Mutations in a nanobody designed against a bacterial phage integrase N-terminal SAM-like domain-containing protein

Target sequence, possibly one domain of the protein: MRETKTKDLDNVFFWETAWRFLDYELLKIRKKSLNTVAAYRASLNIYIDYLENVKGIRRENICFSDLGKENLKEYLMWMTEDKKWSPKTCNLRMTAIRSLLSYASEECIDITPLSVSSKTGPMSRFSAN

Starting nanobody: QVQLVESGGGLVQAGGSLRLSCTASGYTLSGFYLAWYRQAPGKERELVAAIGPVGFTNYADSVKGRFTISRDNTKNTVSLQMDSLKPEDTAVYYCNAVDYRRRSGRILDFWGQGTQVTVSS

Folding the sequences together gives this model.
């Protein structure tokens, strides 16, 4: 668990990486449709809102460690038990997070363990769709 | 070797302004995440402002609206414009540069030696 310091470089790195993933990598490089990019953006925003509203992690404090295995497990439980979303919807939400982590891991080796853990164990059951 | 050199510190009256600069030698800062930290006597070092390569910024609550971080990649420089200075801003200010792009398994993390800012009442 990262220390509770606020407003650090890890936060700026998170936001810039998310922006590059959505507005540059998916849109300009991979040439995904606007609807596809909007779906990824919406799914990532839902997780960011979950972090703020459920976990108490403010947007100016979010960093990649907040996408770690334990938080993702709790998010999956929240989506299925509290929100009662379908497996298809849960897969959509998790796919966006995994895709961002995969992209980020190409930029920074410290992200690689997070990307791997998002695809294994309980998380992997949602990637089969 | 990467060296970060801060300048622009000094003594100023409350309500005044200063502009800190940090220039790198040995590496190009264009892909680096840049920040200013400060440390007052008896206190922990704290983040003041941060800026990424694309230009996203983050500020400590205590300086929002008064301080502006900026970067100039052509001059290999990050700056902190400090307006409406208060005695509470008195500290040593440090430049920090982090390169998250390293694939060798080590993130590059460089610090300057600091510049004193003193705000008199």
């Amino acid at each position: 668990m990262r220390e509770t310091k606020t407003k650090d470089l890890d936060n700026v790195f998170f936001w810039e990486t998310a922006w590059r993933f959505l507005d540059y990598e998916l849109l300009k490089i991979r040439k995904k449709s606007l609807n596809t990019v909007a779906a990824y953006r919406a799914s990532l925003n839902i997780y960011i809102d979950y972090l703020e509203n459920v976990k108490g992690i403010r947007r100016e404090n979010i960093c990649f460690s907040d996408l770690g295995k334990e938080n993702l497990k709790e998010y999956l439980m929240w989506m299925t038990e509290d929100k009662k979303w379908s497996p298809k919807t849960c897969n959509l939400r998790m796919t966006a997070i995994r895709s961002l982590l995969s992209y980020a891991s190409e930029e920074c080796i410290d992200i690689t363990p997070l990307s791997v853990s998002s695809k294994t164990g309980p998380m992997s059951r949602f990637s089969a769709n | 070797q990467v060296q970060l050199v801060e300048s622009g510190g000094g003594l100023v009256q409350a309500g005044g302004s200063l502009r800190l600069s940090c220039t790198a030698s040995g590496y190009t800062l264009s892909g680096f995440y840049l920040a200013w930290y400060r440390q007052a006597p008896g206190k922990e070092r704290e983040l003041v402002a941060a800026i990424g390569p694309v230009g996203f910024t983050n500020y400590a609550d205590s300086v929002k609206g008064r301080f502006t971080i900026s970067r100039d990649n052509t001059k290999n420089t990050v700056s902190l414009q400090m307006d409406s200075l208060k005695p509470e801003d008195t500290a040593v200010y440090y430049c920090n540069a982090v390169d998250y792009r390293r694939r060798s398994g080590r993130i590059l993390d460089f610090w300057g030696q600091g510049t004193q800012v003193t705000v008199s009442s």

The site is mostly helical. Nanobody Y33, A35, A50 and V98 gather around target L9, CDR2 lies against target W15, E16 and W19, and CDR3 reaches target D10, F13 and the stretch from E106 to D110. All structures and binding outcomes here are computed, not measured.

Numbering is sequential along each chain, not by an antibody scheme, and residues are the nanobody's unless assigned to the target. Each design is made from and compared with the incumbent, the best so far, and its mutations are carried forward only if it takes that place.

Design 1. F32N replaces a CDR1 phenylalanine that has no steady target contact. The mutation is predicted to weaken binding greatly, and no reliable pose emerges. The contacts do not explain this, though the ring may support the loop's shape.

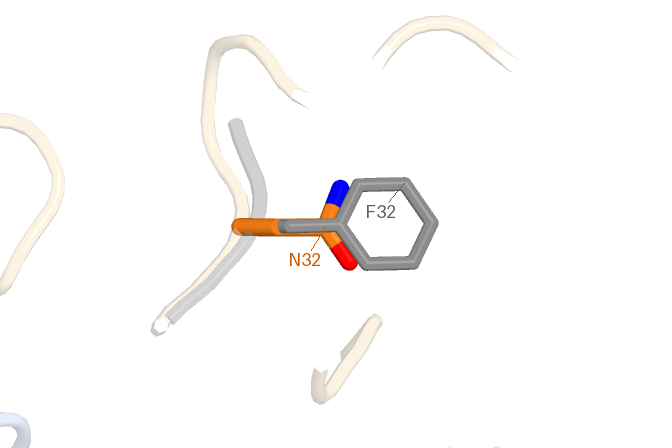
F32N overlaid on the earlier pose, with the old side chain gray and the new one orange; target residues, blue in other close-ups, are too distant to appear. Dashes in these pictures mark polar contacts in a single prediction; some don't hold up in repeat predictions, and the text doesn't count them.

Design 2. F56L shrinks a CDR2 residue that rests against target W15, E16 and W19 and hydrogen-bonds to that glutamate through its backbone. By the model, this design is far less likely to bind and cannot be placed with confidence. Leucine may lack the broad, flat surface that suits the tryptophans.

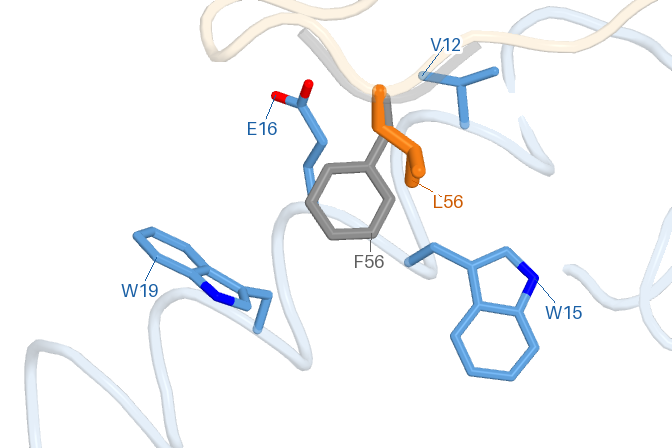
F56L overlaid on the earlier pose, beside target V12, W15, E16 and W19.

Design 3. R101K exchanges a CDR3 arginine that only grazes target E107. The design is predicted to bind more tightly and becomes the incumbent. K101 forms a salt bridge with target E107, suggesting that the shorter side chain positions the same charge better.

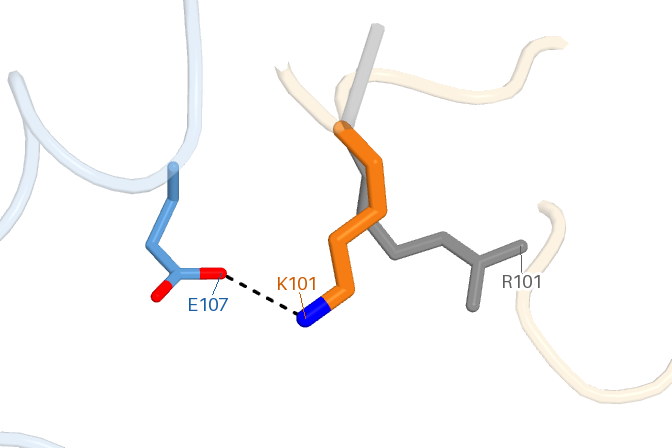
R101K beside target E107.

Design 4. I107K replaces a CDR3 isoleucine lying against target D110. It is predicted to strengthen binding and is kept alongside R101K. K107 only brushes target D10 and D110, but salt bridges appear from R102 to target D110 and from D61 to target K7, whose like charge K64 also approaches. A positive residue plausibly suits the nearby aspartates better than a hydrophobic one.

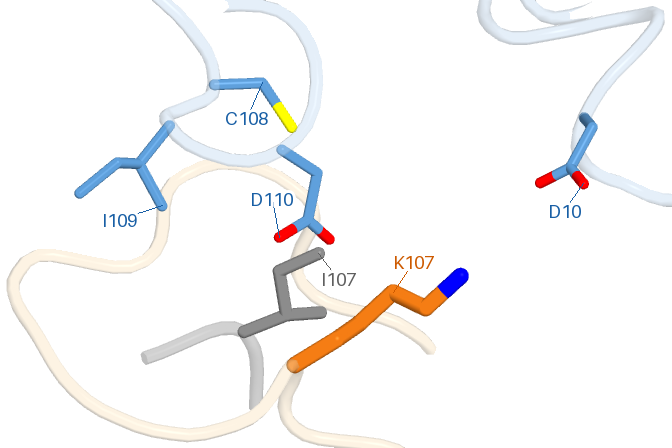
I107K with target D10, C108, I109 and D110.

Design 5. Y100F removes the hydroxyl from a CDR3 tyrosine that hydrogen-bonds to the side chain and backbone of target D10 and contacts target L9, F13 and C108. Predicted binding is about unchanged, and the incumbent stays. F100 loses the hydrogen bonds but keeps the packing, which seems sufficient in this background.

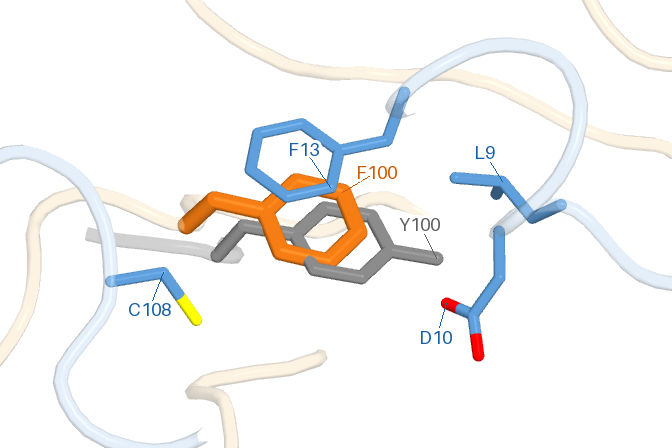
Y100F with target L9, D10, F13 and C108.

Design 6. L34Y in CDR1 accompanies G52L and Y59N in CDR2. L34 lightly touches target L9, G52 skims target V12 and E16, and the Y59 backbone hydrogen-bonds to target K7. Predicted binding is much weaker. L52 presses on target E16, N59 loses steady contact, and Y33 gives up packing with target V12 and E16 and its bond to target R20. Despite new framework contacts, bulk at position 52 may displace Y33, though no mutation is isolated.

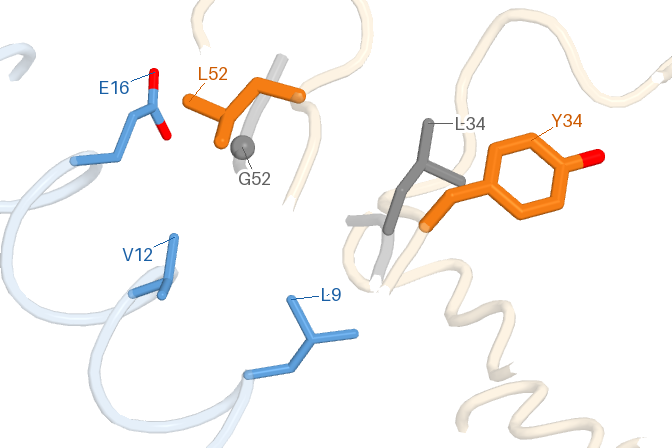
G52L and L34Y near target L9, V12 and E16.

Design 7. Y33R replaces the CDR1 tyrosine that covers target L9, V12, F13 and E16 and hydrogen-bonds to target E16 and R20. The model makes binding far less likely. R33 pairs with target D10, the pose shifts, and A35 and L47 lose their packing. A salt bridge apparently cannot replace a ring on this largely hydrophobic patch.

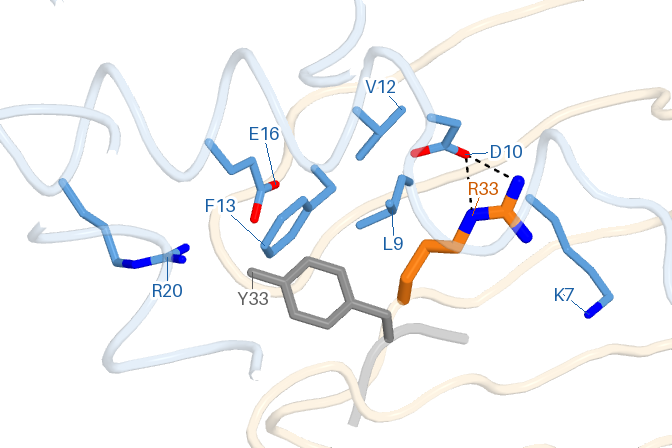
Y33R among target L9, D10, V12, F13, E16 and R20.

Design 8. Y33N, G52L and Y100N alter both tyrosines that contact target L9 and F13, plus the glycine near target V12 and E16. The design is predicted to bind far more weakly, and its pose is uncertain. Small amides probably leave the hydrophobic patch uncovered, and L52 may add crowding.

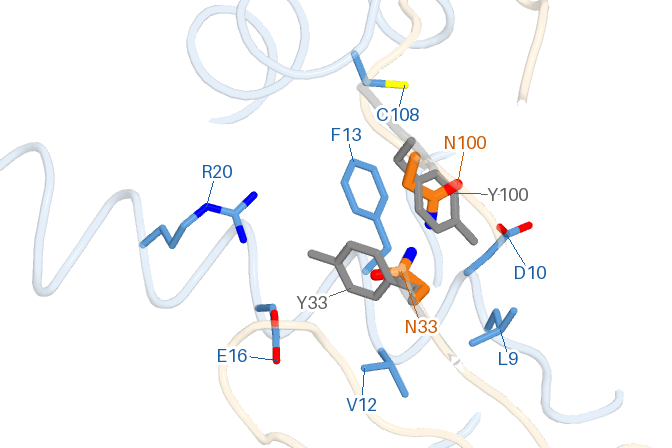
Y100N and Y33N overlaid on the earlier pose, with target L9, D10, F13, E16 and C108.

Design 9. F56Q, N58Q and Y100S change the ring beside target W15 and W19, a CDR2 asparagine hydrogen-bonded to target N11 and the target E60 backbone, and the ring on target F13 and C108. Together they are predicted to weaken binding sharply. No dependable pose results, but losing both aromatic surfaces is a likely cause.

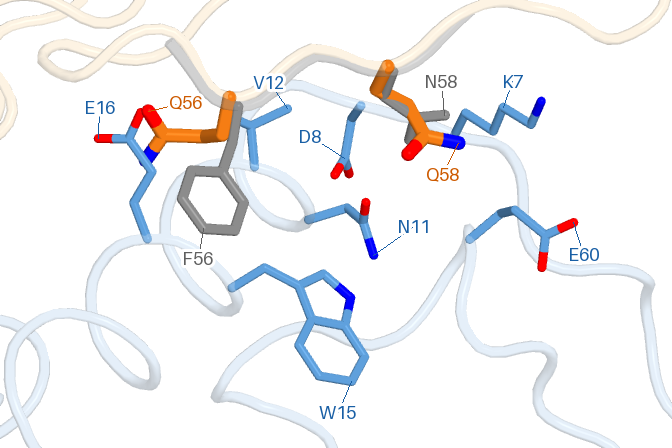
F56Q and N58Q overlaid on the earlier pose, with target K7, N11, W15, E16 and E60.

Design 10. K107M neutralizes the lysine that brushes target D10 and D110. Binding is far less likely, by the model. M107 makes no lasting contact, the nanobody shifts, and D61 loses its salt bridge to target R58. Taken with design 4, this suggests that charge matters here even without close contact.

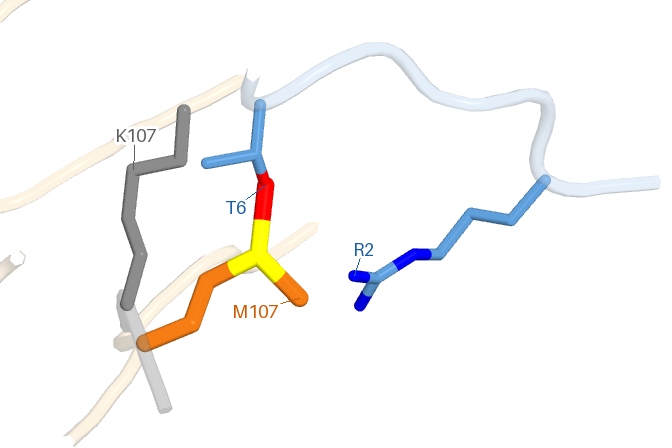
K107M with target R2 and T6, the earlier nanobody overlaid on the new pose.

Design 11. N58G, Y100R and K101Y replace residues that bond to target N11 and E60, target D10, and target E107, respectively. The combination is predicted to weaken binding. G58 loses the hydrogen bonds and Y101 the salt bridge, while R100 pairs with target D10 and stays on target F13 but leaves target L9 and C108. The new ion pair presumably cannot offset the combined losses.

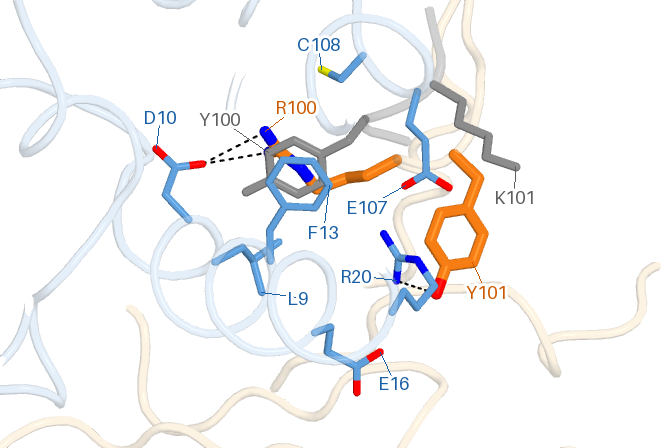
Y100R and K101Y with target D10, F13, E16, R20 and E107.

Design 12. Y100S, R102N and K107R all fall in CDR3, where Y100 contacts target L9, D10, F13 and C108, R102 contacts target I109 and pairs with target D110, and K107 lies near both aspartates. The design is predicted to bind much more weakly. S100 retains only target F13, and N102 trades the salt bridge for a backbone hydrogen bond with target E107. Since R107 preserves the charge, the other mutations are likelier causes.

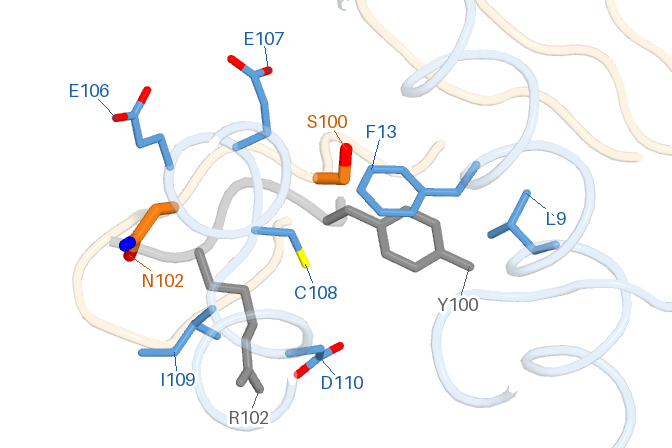
Y100S and R102N with target F13, E107, I109 and D110.

Design 13. S104G, G105R and D109N change CDR3 residues with no steady target contacts. They are predicted to strengthen binding and join R101K and I107K in the incumbent. G104 and R105 just reach target I109, framework Y37 gains hydrogen bonds to target D8 and the target L9 backbone, and R102 loses its salt bridge. A more positive loop may suit this acidic surface, but no single mutation can be credited.

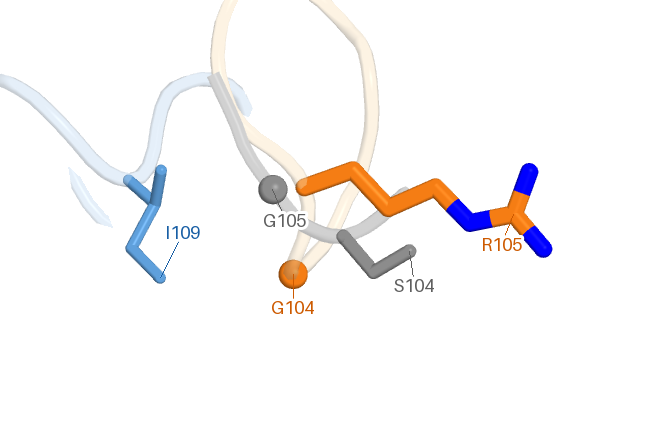
G105R and S104G beside target I109, the earlier nanobody overlaid on the new pose.

Design 14. P53M, N58R and R102N replace a CDR2 proline grazing target E16, the asparagine bonded to the target E60 backbone, and an arginine whose backbone bonds to that of target E107. Predicted binding weakens greatly. R58 adds packing and a salt bridge to target D8, and the M53 backbone bonds to target E16, but Y33 and Y37 lose contacts with target L9 and N102 lacks the backbone bond. The added contacts may come at the expense of the central fit.

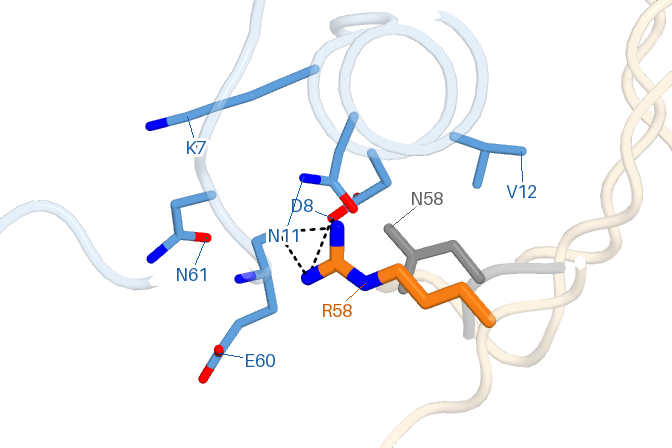
N58R with target D8, N11, V12 and E60.

Design 15. F56K puts a charge in place of the ring against target W15, E16 and W19. The model finds this design far less likely to bind. The pose moves, and K56 touches target E16 without forming a salt bridge or packing against the tryptophans. As with leucine, the missing ring is the probable cause.

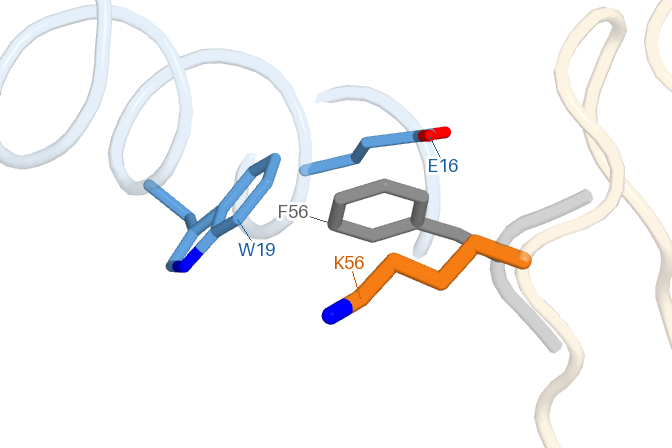
F56K with target E16 and W19, the earlier nanobody overlaid on the new pose.

Design 16. Y100F is made in the current incumbent, where the tyrosine hydrogen-bonds to target D10 and lies against target D10, F13 and C108. Here it is predicted to weaken binding. F100 keeps only target F13 and C108. Unlike in design 5, it has no packing with target L9, which may make the hydroxyl harder to spare.

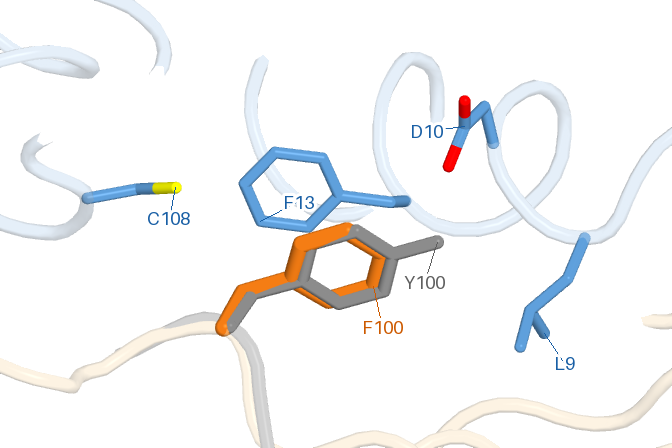
Y100F beside target L9, D10, F13 and C108.

Design 17. Y33F, I51E and G52P alter the tyrosine bonded to target E16 and R20 and two CDR2 residues that skim target V12. Much weaker binding is predicted. F33 retains only target L9 and F13, E51 has no steady contact, and P52 meets target E16 while V54 loses its backbone bond to it. The missing hydroxyl and a distorted CDR2 could both contribute.

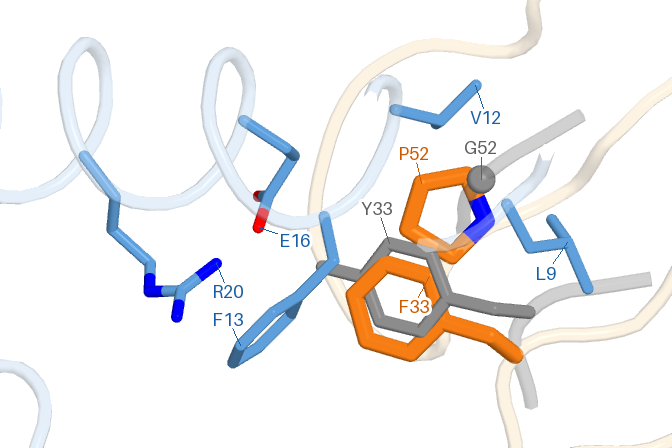
Y33F and G52P with target L9, V12, F13, E16 and R20.

The best overall is design 13, carrying R101K, S104G, G105R, I107K and D109N. It is predicted to bind far more tightly than the starting nanobody, with a confidently modelled interface.

Final sequence: QVQLVESGGGLVQAGGSLRLSCTASGYTLSGFYLAWYRQAPGKERELVAAIGPVGFTNYADSVKGRFTISRDNTKNTVSLQMDSLKPEDTAVYYCNAVDYKRRGRRKLNFWGQGTQVTVSS

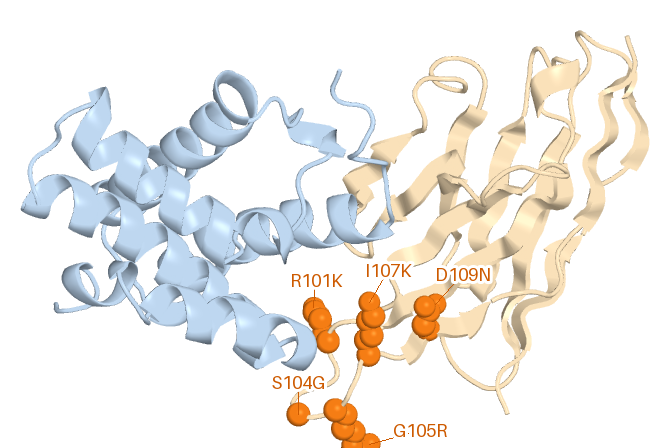
The final complex, with the target pale blue, the nanobody pale orange and side chains that differ from the start as orange spheres.

The predictions favor an aromatic core: Y33 across target L9, V12 and F13 with hydrogen bonds to target E16 and R20, F56 against target W15 and W19, and Y100 on target F13 and C108, its bonds to target D10 mattering in one background but little in another. Around this core they favor a CDR2 backbone that hydrogen-bonds to target E16 and a positive CDR3 facing target D10, E107 and D110, with lysines at 101 and 107. They disfavor removing the core rings, replacing F32 with asparagine, or placing a hydrophobic residue at 107. Keeping G52 and N58 also appears preferable, although both are changed only in combination with other residues.